Q: Which surface does the binder cover on this target, the sulfur carrier protein ThiS from Flexivirga? The binder is a nanobody, and both chains are numbered sequentially from their first residue, not by an antibody scheme.
Target sequence: MTHTYRLNGDARTWQPGITLRQTLTTEGMEGTWFAVALNGAVVPASQWDATAVPPDSELEIIQPCQGG
Starting nanobody: QVQLQQSGGGLVQAGGSLRLSCAASGRISSDIQVGWFRQAPGKEREFVGGILWGSGRTTYADSVRGRFTISRDDAKATVYLQMNSLKPEDTAVYYCATFDFFGATTLSDLKIIWGQGTQVTVSS

Backbone model:
Amino acid sequence: MTHTYRLNGDARTWQPGITLRQTLTTEGMEGTWFAVALNGAVVPASQWDATAVPPDSELEIIQPCQGG
Amino acid sequence: QVQLQQSGGGLVQAGGSLRLSCAASGRISSDIQVGWFRQAPGKEREFVGGILWGSGRTTYADSVRGRFTISRDDAKATVYLQMNSLKPEDTAVYYCATFDFFGATTLSDLKIIWGQGTQVTVSS
Repeated sequence: MTHTYRLNGDARTWQPGITLRQTLTTEGMEGTWFAVALNGAVVPASQWDATAVPPDSELEIIQPCQGG
Repeated sequence: QVQLQQSGGGLVQAGGSLRLSCAASGRISSDIQVGWFRQAPGKEREFVGGILWGSGRTTYADSVRGRFTISRDDAKATVYLQMNSLKPEDTAVYYCATFDFFGATTLSDLKIIWGQGTQVTVSS
């Protein structure tokens, strides 16, 4: 069984050794404008390269203009 | 905490140019992300483009790509929106915004700081 993480409630395939920046790039978020929390904690952009995403993690992304 | 003061804007003919300014004051950190938004009458506020403070990366909505440019002046703590080749559909109140990460540990504690807004009117 492969592991997953959740993005705004939706399951995604997890890979060993992924960072938050790599995860956000995979999700198409690089170069957009948003805030992100990992397992309930806000992670500023300066920390994305140093932040690991464990299996079964919850990621939440918020953009001020959803849907737009 | 950070505060944003906007300037610029006004009335311009189609094809013209304007530059908007968004000056940050108070506590400013490398984690400040500045975004530009606009809201036309009767429409929802929409993203125009943004820049990550400290990284310099910019991104733009498809509707403005190639016409609008975001830049910054770190000495003045100011982010600019250069708007070229303006069209009547660009008419809106423009807002700059940033996330204030200081003291925030959860998304519920995260504050979005908005500038006061500036009117841009593009006549045909």

A: It covers a mostly nonpolar face. The target's W33 and F34 stand at the centre, flanked by P64 and C65, with A35, A37, V42, E60 and I62 on one side and P44 and S46 on another. The loop at E30, G31 and T32 forms a more polar edge. The binder's F99 lies against W33, F34, A35 and P64, its L107 against A37, E60 and I62, and its D31 hydrogen-bonds S46. T105 pairs backbone to backbone with V42. Every structure and binding effect discussed here is a model's plausible estimate, not a measurement.

Q: Take L52R first. Position 52 is in CDR2, near the polar edge. What does this mutant do?

A: It is predicted to boost binding, so R52 joins the working design. L52 has no lasting contact with the target, whereas the R52 side chain hydrogen-bonds the backbone of G31 and lies along T32 and W48. It also comes near the target's R21, a like charge. The likely benefit is a long, polar side chain where leucine does nothing.

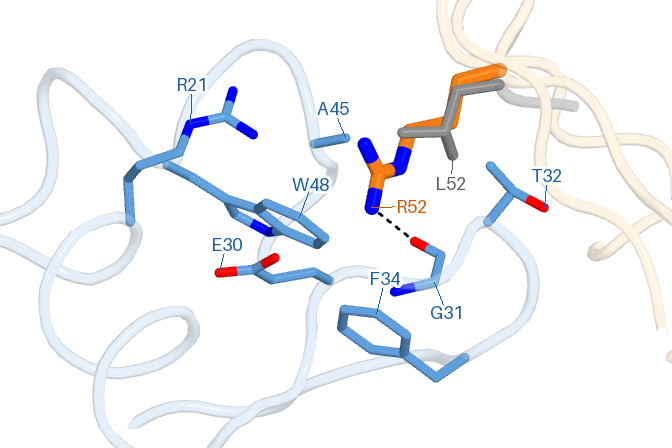
Close-up of L52R, with the old side chain gray, the new one orange, and target residues including G31, T32 and W48 in blue. These views use one predicted model apiece and draw its polar contacts as dashes; the text counts only contacts that most of the models share.

Q: Next, G35Q and I51Y together. G35 is in CDR1 and I51 in CDR2. How does the pair fare?

A: It is predicted to diminish binding sharply, and the working design stays as it is. G35 only skims the target's W33, and I51 only skims T32. The model reaches no placement it trusts for the mutant, so the new contacts can't be read. Both new side chains are bulkier, which may crowd the interface, but the pair doesn't show which one matters.

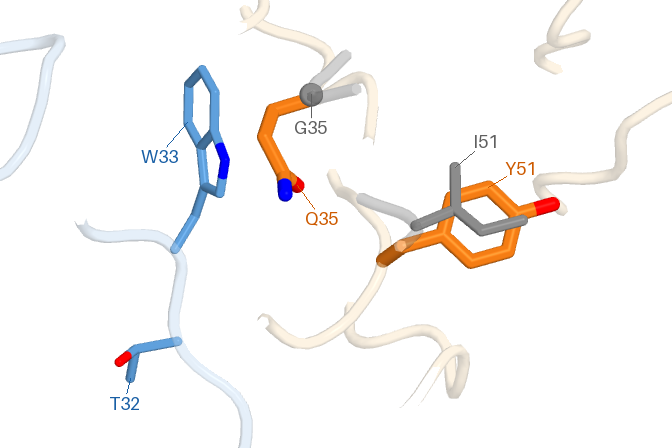
Close-up of G35Q and I51Y near the target's T32 and W33.

Q: What about D31E, F99N, T106S and L110M? The first is in CDR1 and the rest are in CDR3.

A: This mutant is predicted to diminish binding, and none of its mutations is kept. D31 normally touches P44 and hydrogen-bonds S46, while F99 covers W33, F34, A35 and P64. T106 and L110 are marginal. The new arrangement is too uncertain to read. Putting a polar asparagine against that nonpolar patch is a plausible cost, though four mutations arrive at once.

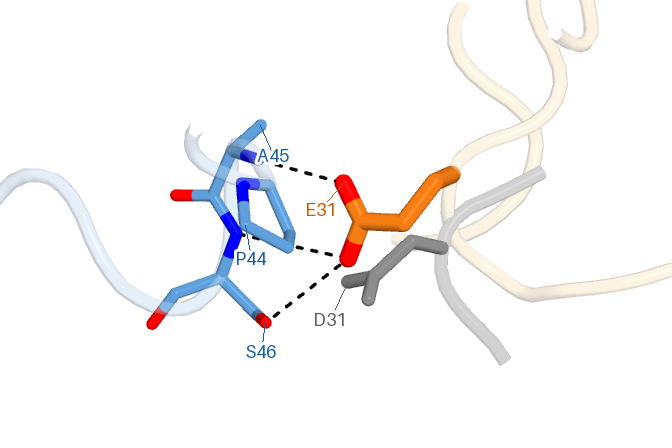
Close-up of D31E beside the target's P44, A45 and S46.

Q: F99L and F101G both remove an aromatic ring from CDR3. What is the effect?

A: Together they are predicted to boost binding, and both are carried forward. L99 still covers W33, F34 and P64 but gives up A35. G101 merely grazes V42, which F101 had rested against. Elsewhere, the binder's Q33 gains a hydrogen bond to the backbone of W33, while G50 loses its backbone hydrogen bond to T32 and R52 moves off T32. Leucine evidently keeps enough nonpolar contact at 99, but the pair alone doesn't say which mutation helps.

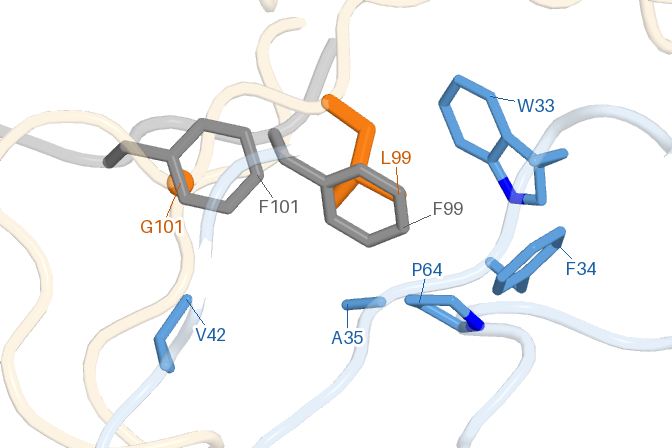
Close-up of F99L and F101G near the target's W33, F34, A35, V42 and P64.

Q: Now D31S, V34D, A97V and L107M. What happens?

A: Binding is predicted to diminish sharply, so the working design is unchanged. Before the mutations, D31 hydrogen-bonds S46, V34 lies near W33, A97 rests on W33, and L107 fills a patch formed by A35, A37, V42, E60 and I62. No trustworthy pose shows what replaces these contacts. V34D would bring a charge close to a tryptophan, a reasonable suspect, but the blame can't be divided.

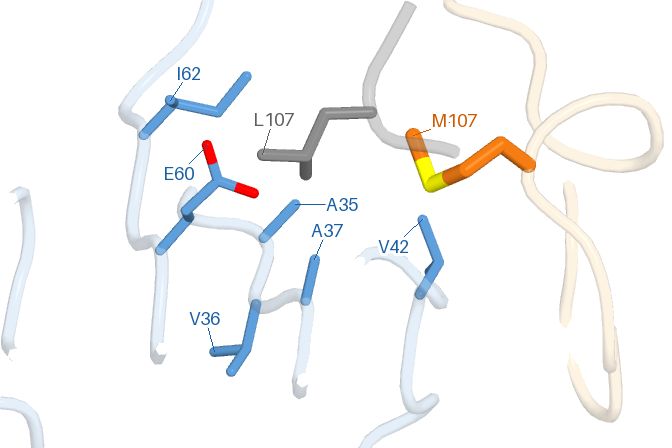
Close-up of L107M, laid onto the earlier design's pose, with the target's A35, A37, V42, E60 and I62.

Q: And G50R with L107N?

A: This mutant is also predicted to diminish binding sharply, and it is dropped. G50, in CDR2, sits lightly beside T32, while L107 is buried against A35, A37, V42, E60 and I62. The modelled pose is again unreliable. Polar asparagine looks ill suited to L107's largely nonpolar surroundings, and arginine is far larger than glycine, so either mutation could contribute.

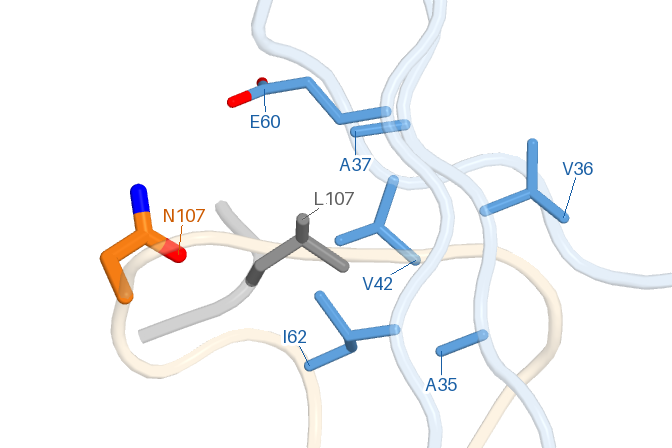
Close-up of L107N, laid onto the earlier design's pose, with the target's A35, A37, V42, E60 and I62.

Q: What does G50E do on its own?

A: It is predicted to diminish binding sharply, and G50 stays. Here the loss belongs to one mutation. The glycine has only a light contact with T32, and the glutamate's position is not resolved with confidence. Size is the likelier problem, since the mutant with the oppositely charged G50R fares badly too, although that one also alters L107.

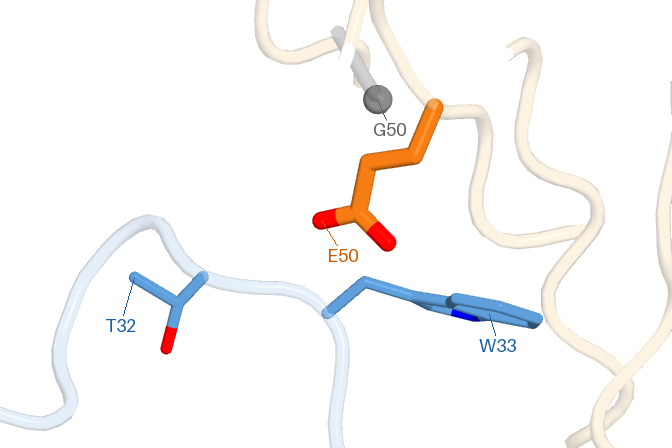
Close-up of G50E near the target's T32 and W33.

Q: L99F restores the phenylalanine at 99 while leaving G101 in place. Does that matter?

A: Hardly: predicted binding is about unchanged, and the working design keeps L99. F99 regains A35 while still covering W33, F34 and P64, so either large nonpolar side chain serves here. This also clarifies the earlier pair. With F99 back, the mutant differs from the previous working design only by F101G, so that mutation appears to carry the earlier boost. The contacts don't explain why.

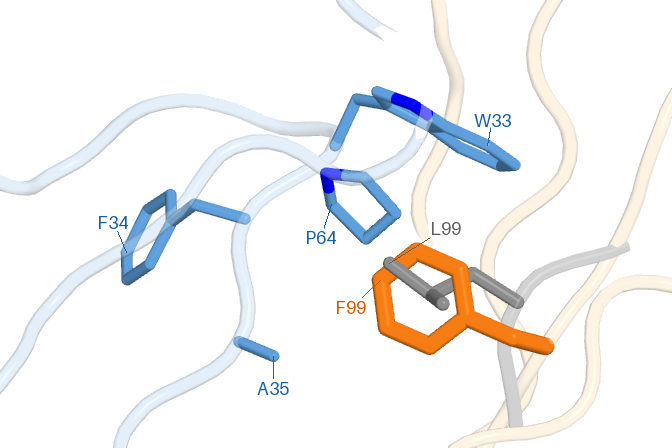
Close-up of L99F against the target's W33, F34, A35 and P64.

Q: F102S and A104V are neighbouring CDR3 mutations. How do they do?

A: They are predicted to boost binding, and both enter the working design. F102 makes no lasting contact, while S102 just reaches P44. V104, like A104 before it, only brushes V42. Replacing an idle aromatic ring with a small polar side chain may help, but the contacts change too little to settle the matter or separate the two.

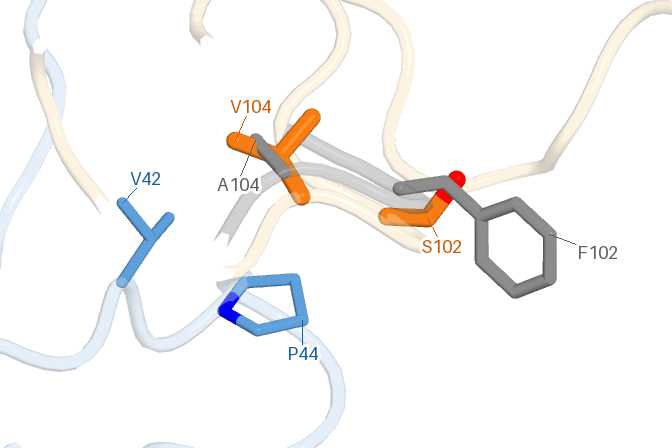
Close-up of F102S and A104V near the target's P44 and V42.

Q: Consider I51Y, V104I, L107Y and L110Y, which introduce three tyrosines.

A: Binding is predicted to diminish sharply, and all four are discarded. L107 sits against A37, V42, E60 and I62, with L110 at the fringe near A35 and I62. I51 and V104 have only light contacts, with T32 and V42. The mutant's pose can't be trusted. Tyrosine is larger and more polar than leucine, so it may not fit where L107 does, but no single mutation is isolated.

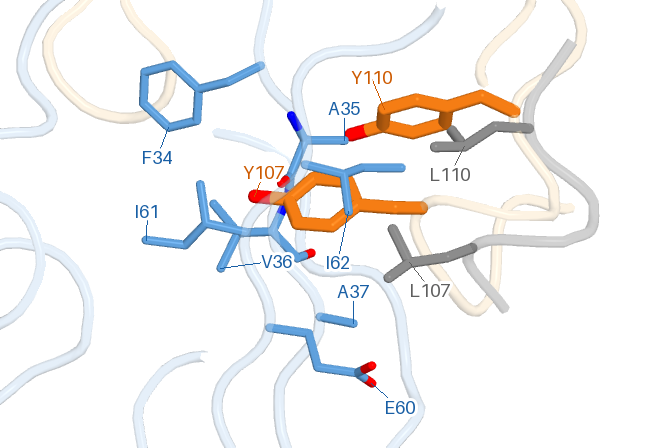
Close-up of L107Y and L110Y, laid onto the earlier design's pose, with the target's A35, A37, E60 and I62.

Q: What about I32L, G103A, T105R and K111E?

A: This mutant is predicted to boost binding, and all four mutations are carried forward. Positions 32, 103 and 111 have no lasting target contact before or after. R105 keeps the backbone pairing with V42 that T105 had. The gains lie elsewhere: D31 adds a hydrogen bond to the backbone of A45, S102 settles against P44, and L107 reaches A35. Those contacts fit the boost, but they don't reveal which mutation brings it.

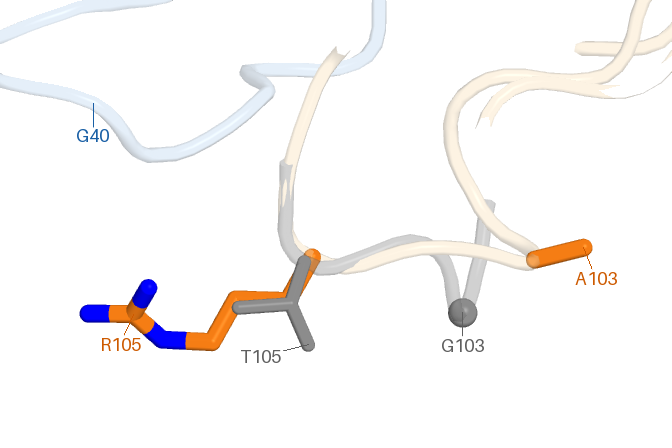
Close-up of G103A and T105R near the target's G40.

Q: L99V trims the side chain at 99. Is it tolerated?

A: No, it is predicted to diminish binding sharply, and L99 remains. V99 still meets W33 and P64 but loses F34. R52 gains a hydrogen bond to the backbone of F34, while the framework residue F47 loses its contact with Q66. Valine is probably too small to cover the patch that leucine and phenylalanine both fill.

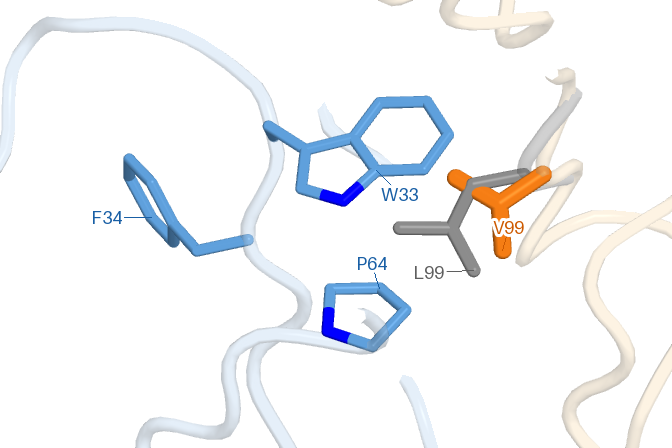
Close-up of L99V against the target's W33, F34 and P64.

Q: Would an aromatic side chain suit position 52? The mutation is R52Y.

A: Binding is predicted to diminish sharply, so R52 is retained. The arginine hydrogen-bonds the backbone of G31 and rests on W48. Y52 turns up against T32 and A45 instead. T59 gains a hydrogen bond to the backbone of T32, and F47 loses Q66. The likely cost is the loss of arginine's charged, polar contact with the G31 loop.

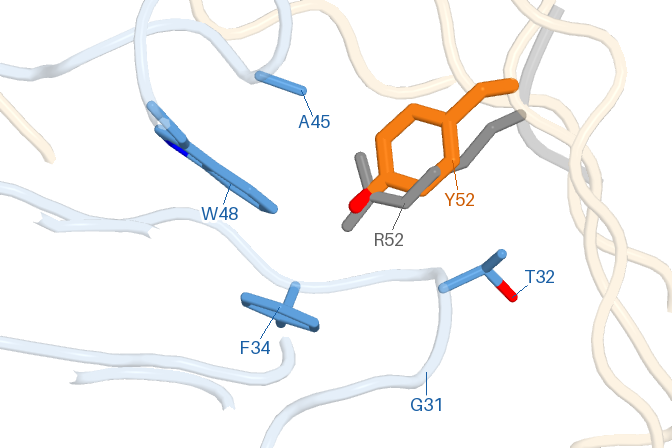
Close-up of R52Y near the target's G31, T32, A45 and W48.

Q: L110Q changes one residue at the fringe of CDR3's contacts. What follows?

A: It is predicted to diminish binding sharply, and L110 stays. The leucine has only light contacts with A35, I62 and P64, yet this single mutation matters a great deal. The glutamine's pose is unreliable, but a polar side chain facing those nonpolar neighbours is a plausible reason.

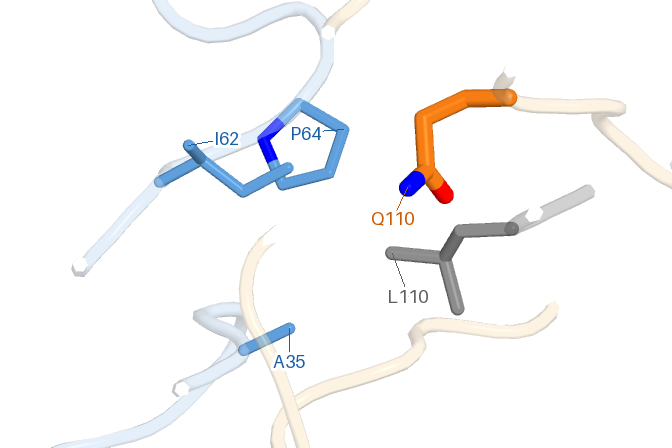
Close-up of L110Q, laid onto the earlier design's pose, with the target's A35, I62 and P64.

Q: How about L99T with S102I?

A: This pair is predicted to diminish binding sharply, and neither is kept. T99 holds on to W33 but loses F34 and P64, and I102 loses S102's contact with P44. V104 and L110 pick up V42 and P64, while D31 loses its bond to the backbone of A45 and F47 loses Q66. Threonine is smaller and more polar than leucine, which fits the loss, though S102I may share in it.

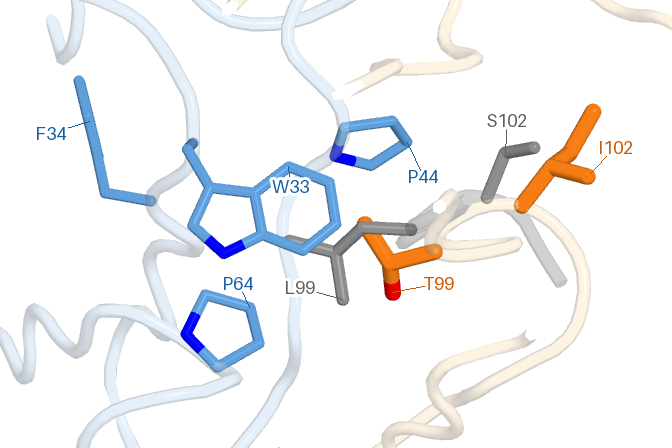
Close-up of L99T and S102I near the target's W33, F34, P44 and P64.

Q: Next come D31S, S102V, R105G and I112V.

A: Together they are predicted to diminish binding sharply, and the working design stands. S31 only skims P44, losing D31's hydrogen bonds to S46 and to the backbone of A45. V102 keeps P44, G105 keeps the backbone pairing with V42, and V112 keeps W33 and P64 but drops C65. L107 loses A35 as L110 gains it. The missing aspartate charge is the clearest suspect, not a proven one.

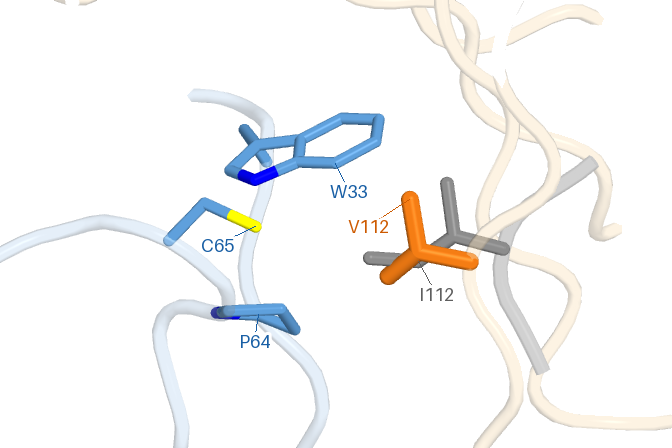
Close-up of I112V near the target's W33, P64 and C65.

Q: T98L and L99Y put a tyrosine where phenylalanine is accepted. Does it work?

A: Binding is predicted to diminish sharply, and both mutations are rejected. T98 lies lightly by W33, and L99 covers W33, F34 and P64. The mutant has no dependable pose. Tyrosine's added polarity may hurt in this nonpolar patch, but T98L could equally be responsible.

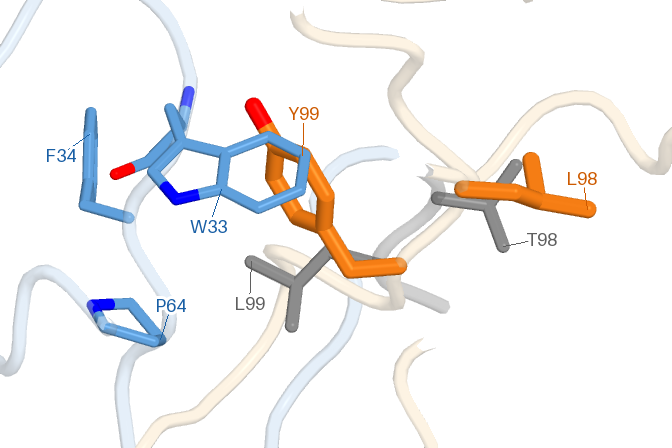
Close-up of T98L and L99Y, laid onto the earlier design's pose, with the target's W33, F34 and P64.

Q: And D31K, L99I, T106I and L107H?

A: This mutant is predicted to diminish binding sharply, and nothing is carried over. It disturbs D31's bonds to S46 and A45, L99's cover of W33, and L107's nonpolar contacts, while T106 is marginal. The new pose is unreliable. Reversing the charge at 31 is a likely harm, but the four can't be told apart.

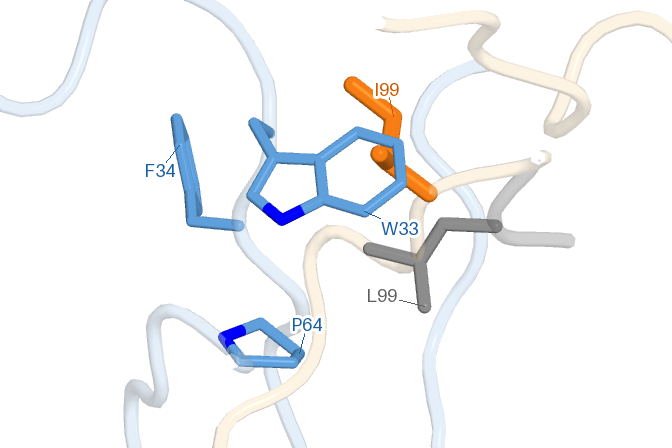
Close-up of L99I, laid onto the earlier design's pose, with the target's W33, F34 and P64.

Q: So which design stands at the end?

A: The overall best is the one carrying I32L, L52R, F99L, F101G, F102S, G103A, A104V, T105R and K111E, with binding predicted to be far stronger than the start's.
Final nanobody: QVQLQQSGGGLVQAGGSLRLSCAASGRISSDLQVGWFRQAPGKEREFVGGIRWGSGRTTYADSVRGRFTISRDDAKATVYLQMNSLKPEDTAVYYCATLDGSAVRTLSDLEIIWGQGTQVTVSS

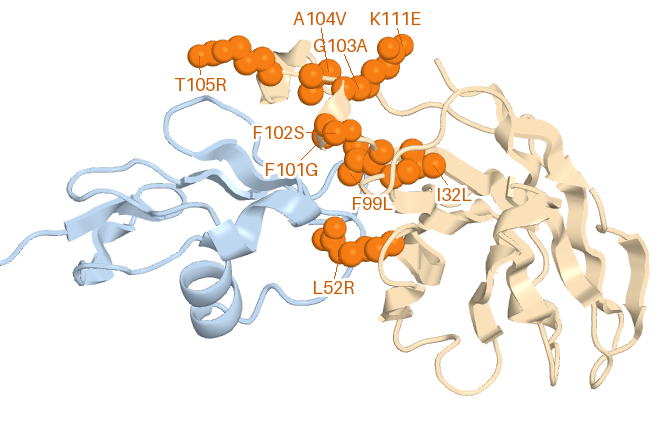
The whole final complex, with the target pale blue, the binder pale orange, and the side chains that differ from the start shown as orange spheres.

Q: What does this target want from a binder?

A: The predictions favor a large nonpolar side chain at 99 to cover W33, F34 and P64. Leucine and phenylalanine do equally well, valine alone fails, and asparagine, threonine, tyrosine and isoleucine appear only in losing groups. Leucine is also favored at 110, where glutamine alone is costly, and at 107, against A35, A37, V42 and I62, though every replacement at 107 comes with other mutations.

At the polar edge, arginine at 52 is favored over leucine and tyrosine for its reach to G31 and W48. Aspartate at 31 suits S46 and A45. Glutamate, serine and lysine there all sit in losing groups, so that lesson is less certain.

Small residues matter too. Glycine is favored at 50, where glutamate alone is harmful, and at 101, for reasons the contacts leave open. Serine at 102 looks suitable, but its gain comes alongside A104V. At 105, the backbone pairing with V42 persists with threonine, arginine or glycine, so the side chain seems less important to that contact. What to avoid, then, is bulk at 50, polar side chains in the nonpolar patch, and a side chain too short to cover F34 from 99.